Designing a minibinder against an anti-sigma factor kinase

The target is an anti-sigma regulatory factor, a Ser/Thr protein kinase from Thermomonosporaceae, possibly just one domain of it. Its binding site spans a helix, nearby strands and the loops joining them.

Target sequence: MRAIPEVKETVRRPQIGESRVHRFPLPPHPIAAEQARLLTKIALADWDLRDALDNALIIVAELATNAMKAGDVFRLSLTRQGDTVLIEVWDGSEALPDRRRRSVDQVDGRGLLLVEGCSTDWGWRLEDQGGKTVWAIAGEPVTEGTSPLRM

Starting binder, 86 residues: MKKEKALKMLEKFEEEYTEEIKEANPKRREELEELFKELRKHAKEWIKFIESGGFTPEDSEISIEEFIYSMYSLAFRYAKRLRRRQ

Predicted starting complex, target first:
């Protein structure tokens, strides 16, 4: 049995600093991909991150599709990082994606290939309390300080 | 029984979001109505999935309440952001 620390932290009400973070449980069911997309759409609209939206929707649907196969409730976390969004999906399975090859054989069809193609970066970690988190960053950081003439 | 608590929670949030829609910028009211219609649909799909025996009832009850709460918390934050443009 695994502990899920994010559940305890979000039980009562959002903290003021958590306006940059949204966390949601999702069911181990194909509907979860649509739910993840809806929640991501609302969060990015609230954060005014229009440029990251299309890629974020693809990423979150693929990560949710993979996580639901663990067969239990899994969790989505969205964190605003300036002009980008960090998408994190935790599930109770410790079966890891094969990041070393990034091959289509490691995901149902082409899921991780889509994640890699739509993300600025992605990866995974095992959690100390059990399970794994697969993460991806959508959007491009703004680096205008090096070339003001482009503005 | 467990679903009864989730349904009551959903009803409470639906009353609250009706008030948020009434207070919304008229340009954005239709968008918010459609958004909350989608949210309600997804909450009911989760309840229906639990009724069909999709996963254990004990884990389901806690997770559905968290889903409804977290989903509506996000939606209320977004609706209130639209209101601040008054």

The binder faces the site with its second helix (including positions 35 to 49), a loop bearing F55, and its third helix (including positions 59 to 81). Nothing here was measured: every structure and outcome is a prediction. Each round mutates the current lead, the best design so far.

Q: Binder E38 touches target L38, binder E66 meets target P25 and R75, and binder S70 lies on target F24. Is predicted binding worse or better with E38R, E66G and S70G?

A: Far worse. R38 keeps its contact, but G66 loses its packing and the salt bridge to R75, and G70 only grazes F24. Glycines also tend to destabilize helices, which may add to the cost.

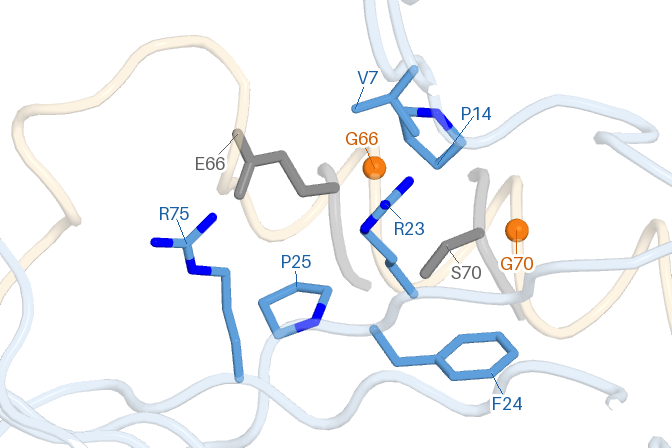
E66G and S70G near target F24, P25 and R75, with old side chains gray, new ones orange and target residues blue. Throughout, dashed lines are the polar contacts of just the one model drawn; the text follows the consensus of the predictions, so the two can differ.

Q: Binder F67 touches target Q35, and binder R77 lies against target H22 and D46. How does a variant with E66D, F67R and R77I bind in the model, compared with the current lead?

A: Much more weakly. The binder shifts: R67 hydrogen-bonds to the backbone of target P25, and I77 moves to target P14. D66 loses the bridge to target R75, perhaps because aspartate is too short.

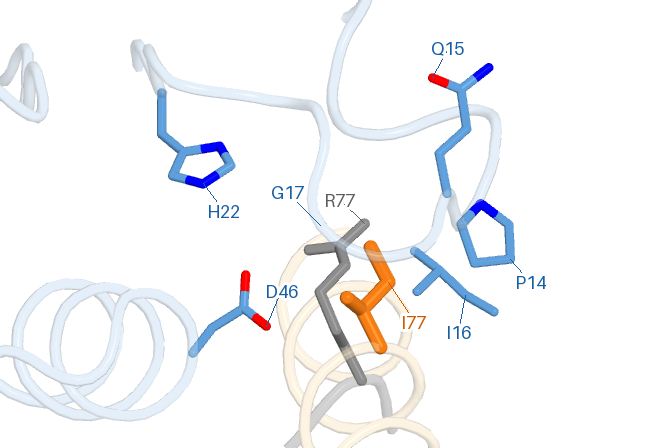
R77I with target P14, H22 and D46.

Q: Binder D59 sits near the like-charged target D72, and binder Y78 covers target I42, A45 and D46. Before ordering E38K, D59E and Y78W, should we expect binding to suffer?

A: Yes, badly. W78 keeps the same partners and E59 the same repulsion, while K38 only brushes target L38. Binder H42 and L74 lose target L38 and L39, respectively, so the bulkier tryptophan may be disturbing the fit.

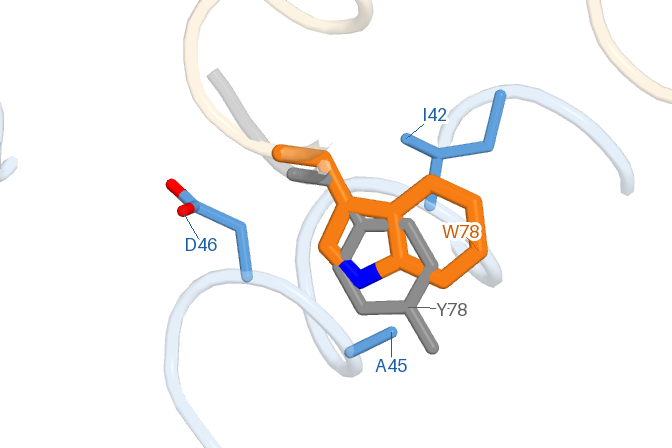
Y78W against target I42, A45 and D46.

Q: Binder L74 nestles among target H22, F24, L39, I42 and A43, and binder R81 hydrogen-bonds to the backbone of target D46. Do L74Y and R81L make predicted binding worse or better?

A: Far worse. Y74 hydrogen-bonds to H22 and the A43 backbone but leaves F24 and L39, and L81 loses the bond to D46. The new polar contacts seem poor payment for that hydrophobic packing.

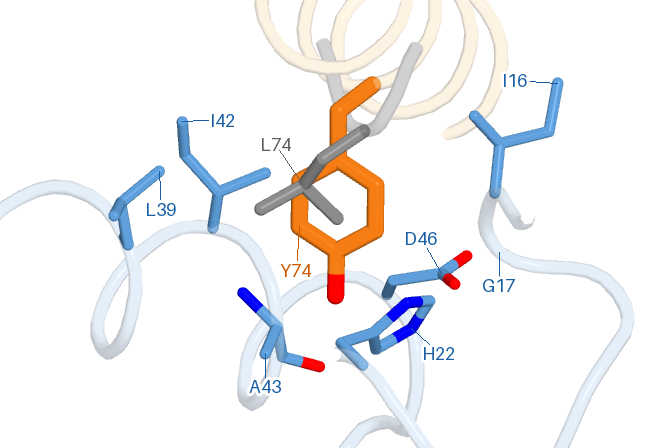
L74Y among target H22, L39, I42 and A43.

Q: Binder R77 and R81 both touch target D46. How does modelled binding with R77K and R81K compare with the current lead's?

A: It is tighter, and both mutations carry forward. K77 forms a salt bridge with target D46, and K81 with target D48. The shorter lysines probably place their charges better for these aspartates.

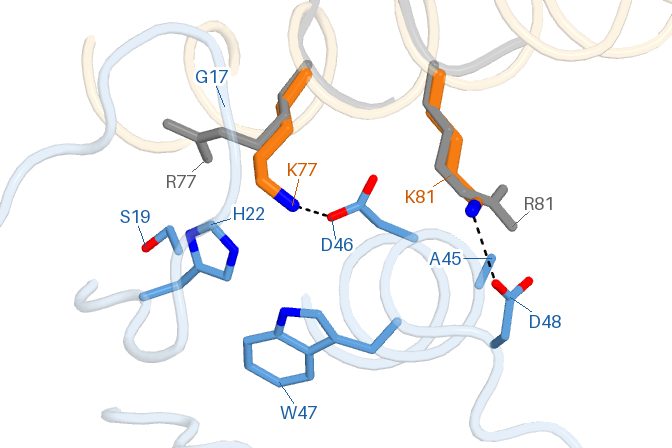
R77K and R81K beside target H22, D46 and D48.

Q: Binder F49 rests on target P27, P28 and H29, while binder K77 and Y78 share target D46. Would F49M, K77R and Y78K be expected to hurt binding?

A: Yes, severely. The binder moves, M49 trades P28 for target I31, and R77 still bridges to D46. K78 finds no lasting partner, making the loss of the ring over target I42 and A45 a likely cause.

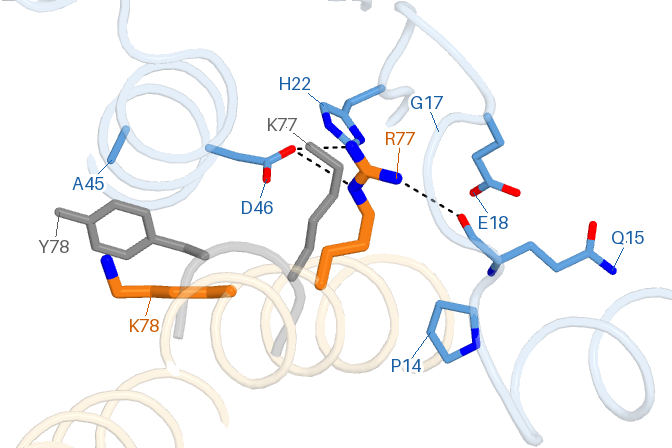
K77R and Y78K near target H22, A45 and D46.

Q: Binder I62 has no stable contact, S70 touches target F24, and K81 pairs with target D48. Is predicted binding worse or better with I62M, S70L and K81L?

A: Far worse. The model cannot place the binder reliably, so its contacts cannot be read. Leucine may crowd position 70, and it cannot form a salt bridge at 81.

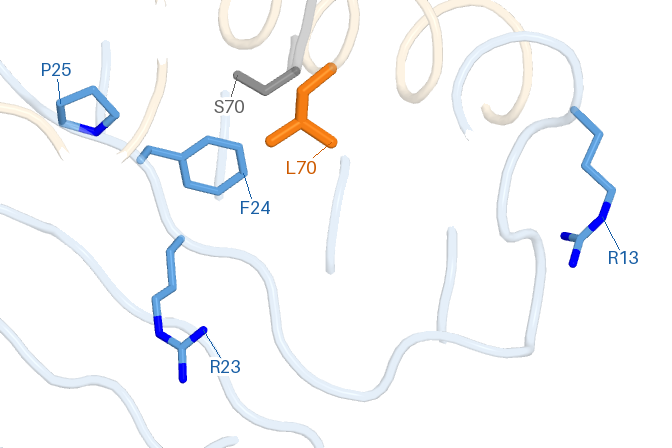
S70L near target R23, F24 and P25.

Q: Binder S63 grazes target P25 and V73, and binder K80 has no regular partner. With S63L, S70D and K80T, how does the design bind in the model?

A: Much more weakly than the current lead. Neither L63 nor T80 holds a contact, although D70 gains a salt bridge to target R12. A charge against the ring of target F24 may be costly, but it is not tested alone.

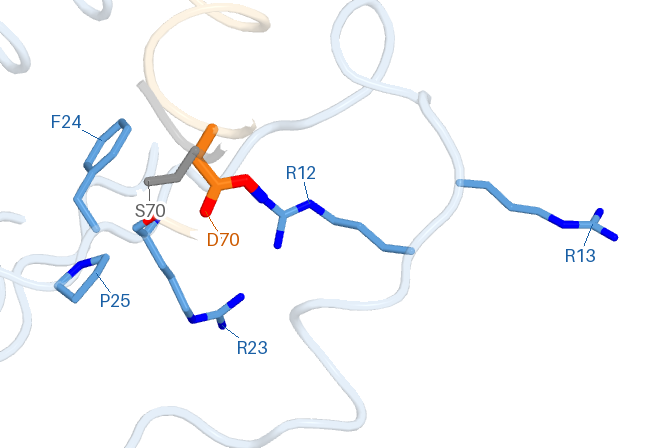
S70D with target R12 and F24.

Q: Binder W46 lies along target P25, L26 and P27. Is there a predicted cost to W46F, combined with D59E and S70N?

A: Yes, binding suffers. F46 retains only P27, E59 loses touch with the target, and N70 moves from target F24 to P25. In the shifted complex, binder H42 lets go of target I31 and Q35, which may explain the decline.

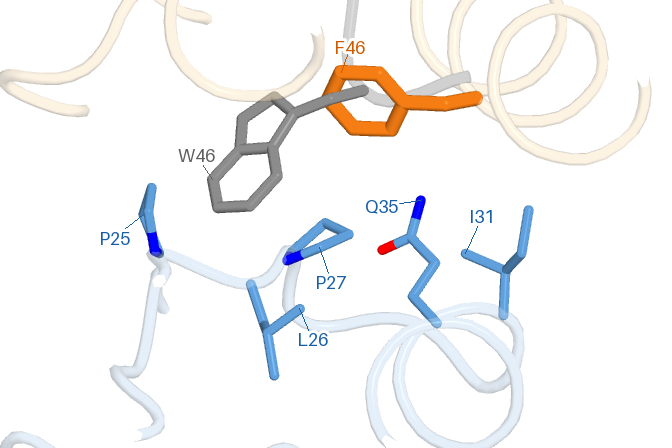
W46F beside target P25, L26 and P27.

Q: Binder F67 touches target P25 and Q35, and binder M71 touches target L39. Is predicted binding worse or better with F67Y, M71S and W46F?

A: Better, and all three enter the current lead. The binder resettles, with Y67 against target L26 and P27 and hydrogen-bonded to Q35. F46 again touches only P27, and S71 makes just glancing contacts. Tyrosine may fill space that tryptophan vacated, though the credit cannot be divided.

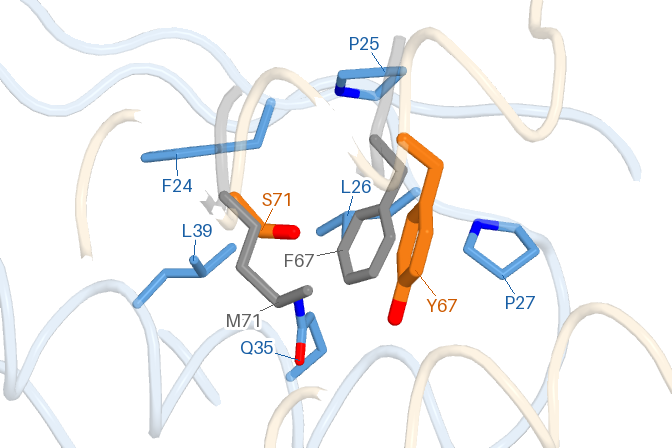
F67Y and M71S near target L26, P27, Q35 and L39.

Q: Binder L35 touches target I42, binder E61 has no lasting contact, and binder K77 bridges to target D46. How does computed binding compare after L35V, E61L and K77H?

A: It is about the same, so the current lead stays. V35 keeps I42, and L61 remains unengaged. H77 hydrogen-bonds to D46 while binder K81 moves its bridge there from target D48, plausibly compensating.

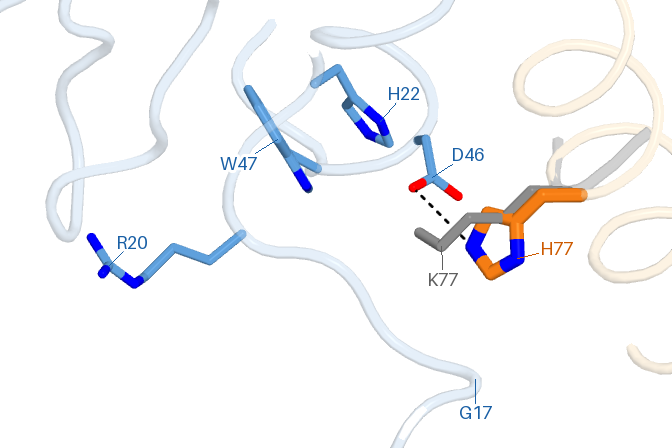
K77H near target R20, H22 and D46.

Q: Binder R28 is near the like-charged target R50, binder L39 touches target L38, and binder F49 meets target P28 and H29. Should we expect R28F, L39A and F49Y to hurt binding?

A: Yes, it weakens. F28 finds no partner, A39 scarcely reaches L38, and Y49 keeps only H29. Binder E66 also loses target P25 and R75. These losses probably outweigh the polar contacts gained elsewhere.

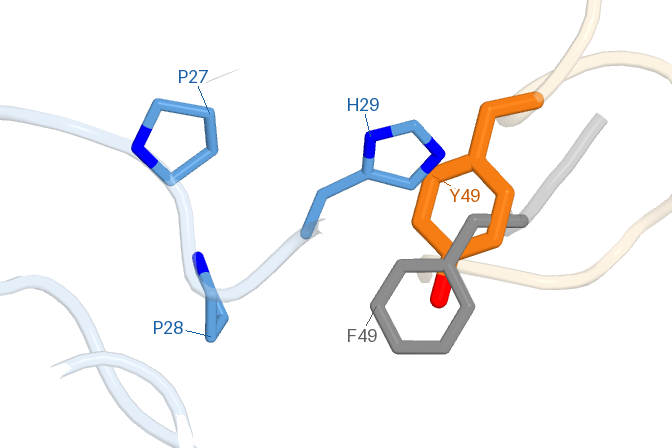
F49Y beside target P27, P28 and H29.

Q: Binder E38 rests against target L38, and binder F46 against target P27. Is predicted binding worse or better with E38I, F46Y and F49Y?

A: Neither; it is essentially unchanged, and none is kept. I38 still touches L38, Y46 adds target L26, and Y49 spans target P27 to H29, while binder Y67 loses P27. Tyrosine appears tolerable at both positions.

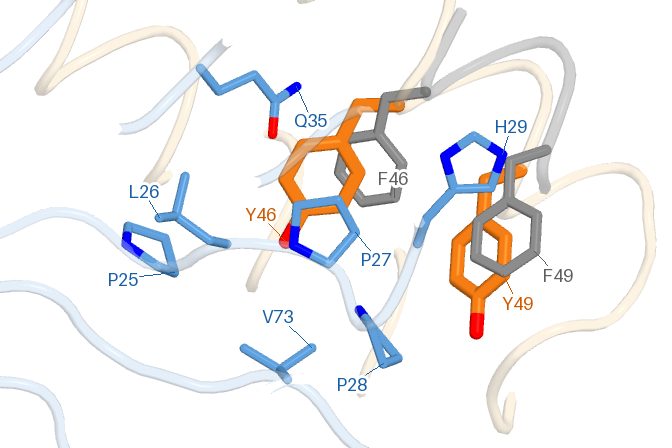
F46Y and F49Y along target L26, P27, P28 and H29.

Q: Binder S71 skims target F24, Q35 and L39, between E66 with its salt bridge and L74 in its pocket. How does a variant with E66I, S71F and L74R bind in the model?

A: Far more weakly than the current lead, with no trustworthy placement. Burying arginine in a hydrophobic pocket is a likely problem, as are the added bulk at 71 and the missing charge at 66.

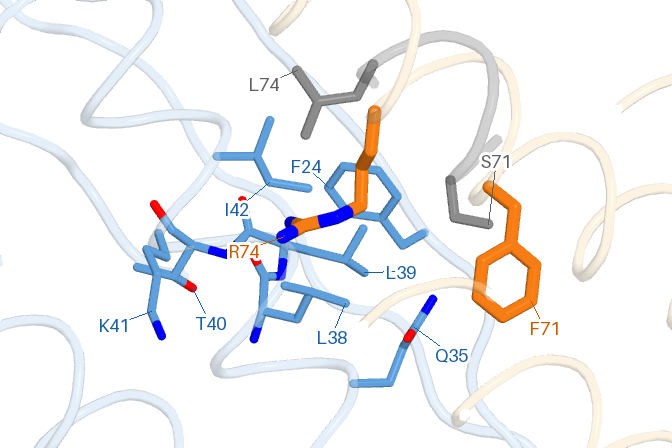
S71F and L74R, overlaid on the earlier design's pose, near target F24, L39 and I42.

Q: Binder L35 and L39 touch target I42 and L38, respectively, and binder S63 now has no consistent contact. Would L35I, L39V and S63N be predicted to harm binding?

A: No, they help, and all three carry forward. I35 keeps I42, V39 lightly touches both partners, and N63 reaches target V73. The binder shifts, and its F46 gains target P25 and L26, so better overall seating may be responsible.

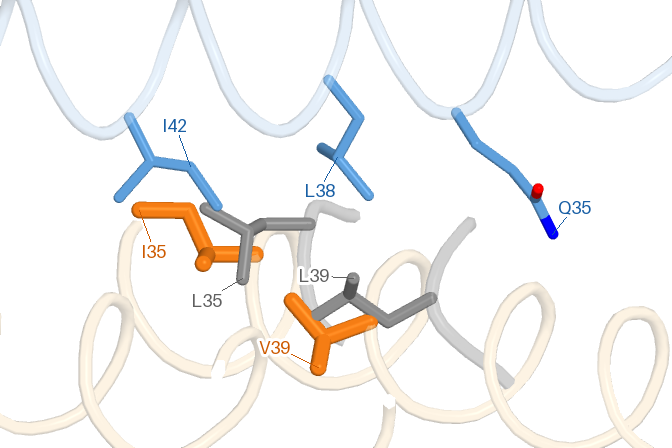
L35I and L39V facing target Q35, L38 and I42.

Q: Binder E45 brushes target I31 and Q35, and binder F49 now touches only target H29. Is predicted binding worse or better with E45Y and F49T?

A: Neither, so the current lead stands. Y45 settles on I31 and T49 meets target P27 and H29, while binder Y67 loses Q35. Position 49 apparently does not need a ring here.

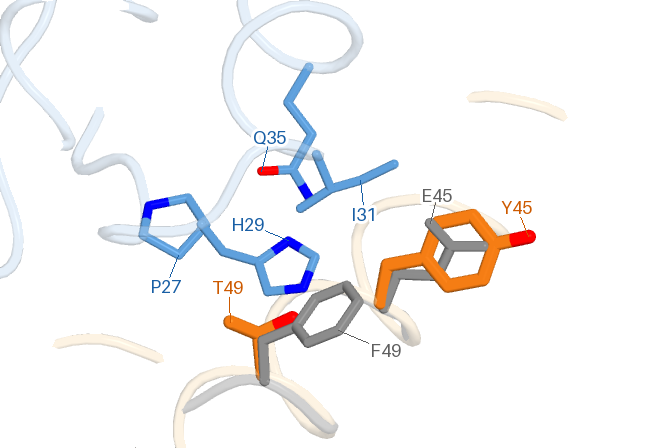
E45Y and F49T near target P27, H29 and I31, with the old binder overlaid on the new pose.

Q: Binder E38 and V39 both face target L38, and binder S70 still lies on target F24. How does modelled binding with E38K, V39L and S70N compare?

A: It roughly matches the current lead, which is retained. K38 and L39 both contact target L38, and N70 keeps F24 while hydrogen-bonding to the backbone of target R23. E38K and S70N therefore seem tolerable in this setting, despite appearing in earlier losses.

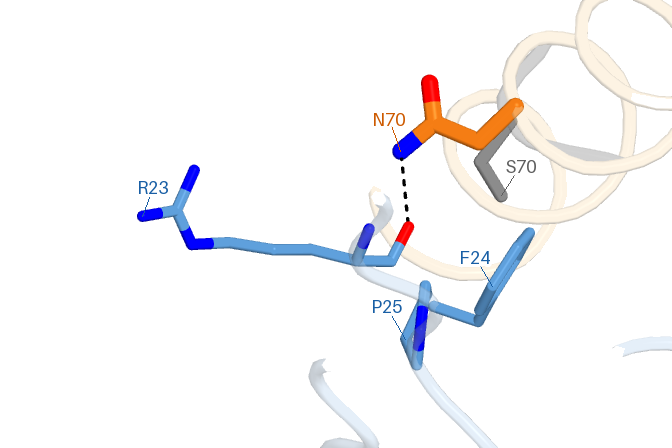
S70N beside target R23, F24 and P25.

Q: Binder F46 covers target P25 to P27, binder F49 touches target H29, and binder L74 fills its pocket. Before ordering F46E, F49Y and L74Q, should we expect binding to suffer?

A: Yes, greatly, and no dependable binding position emerges. Since F49Y was tolerated once before, the likelier causes are the polar side chains placed against hydrophobic surfaces at 46 and 74.

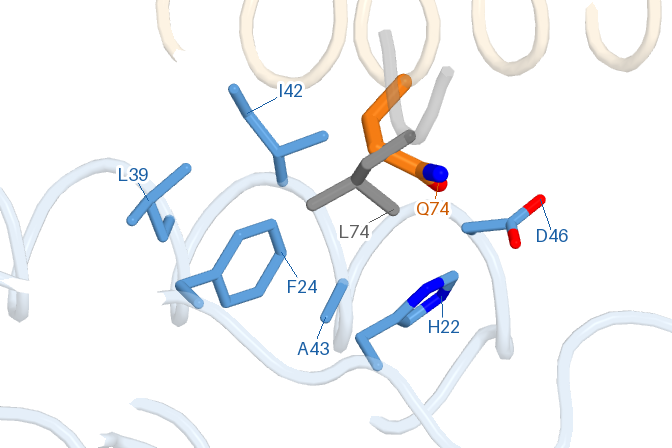
L74Q among target H22, F24, L39, I42 and A43.

The best design overall comes from the L35I, L39V and S63N round, and also carries W46F, F67Y, M71S, R77K and R81K. It is predicted to bind far better than the start, with a confidently modelled interface.

Final sequence: MKKEKALKMLEKFEEEYTEEIKEANPKRREELEEIFKEVRKHAKEFIKFIESGGFTPEDSEINIEEYIYSSYSLAFKYAKKLRRRQ

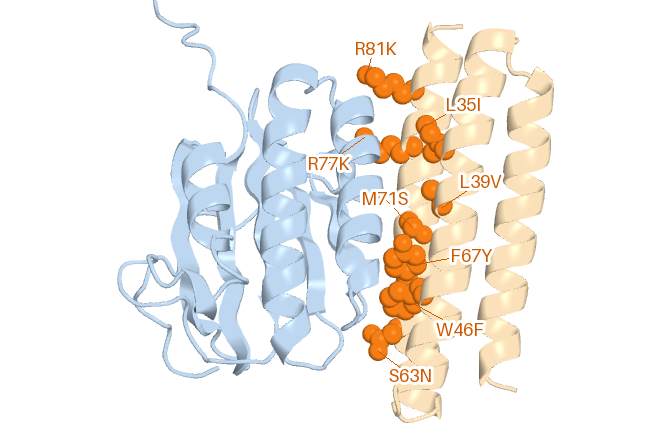
The final complex, with the target pale blue, the binder pale orange and side chains changed from the start as orange spheres.

Since mutations always came in groups, individual preferences remain inferences. The predictions favor a hydrophobic center, with binder L74 among target H22, F24, L39, I42 and A43, and binder Y78 over target I42 and A45. Every variant that replaced either did far worse.

Along target P25 to P27, they favor aromatic rings at binder positions 46 and 67. Binder H42, against target I31 to L38, and F55, against target P28 and V73, also carry the interface but were never varied. Position 70 suits a small, neutral polar residue, and the best design has branched hydrophobic residues at 35 and 39, asparagine at 63 and serine at 71. Positions 38, 45 and 49 allow some variety.

At the edges, the predictions favor binder E66 paired with target R75, and lysines at 77 and 81 facing target D46 and D48, with histidine tolerated at 77. They argue against polar or charged residues at 74, an acid at 46, glycine, leucine or aspartate at 70, and hydrophobic replacements for the salt-bridging residues.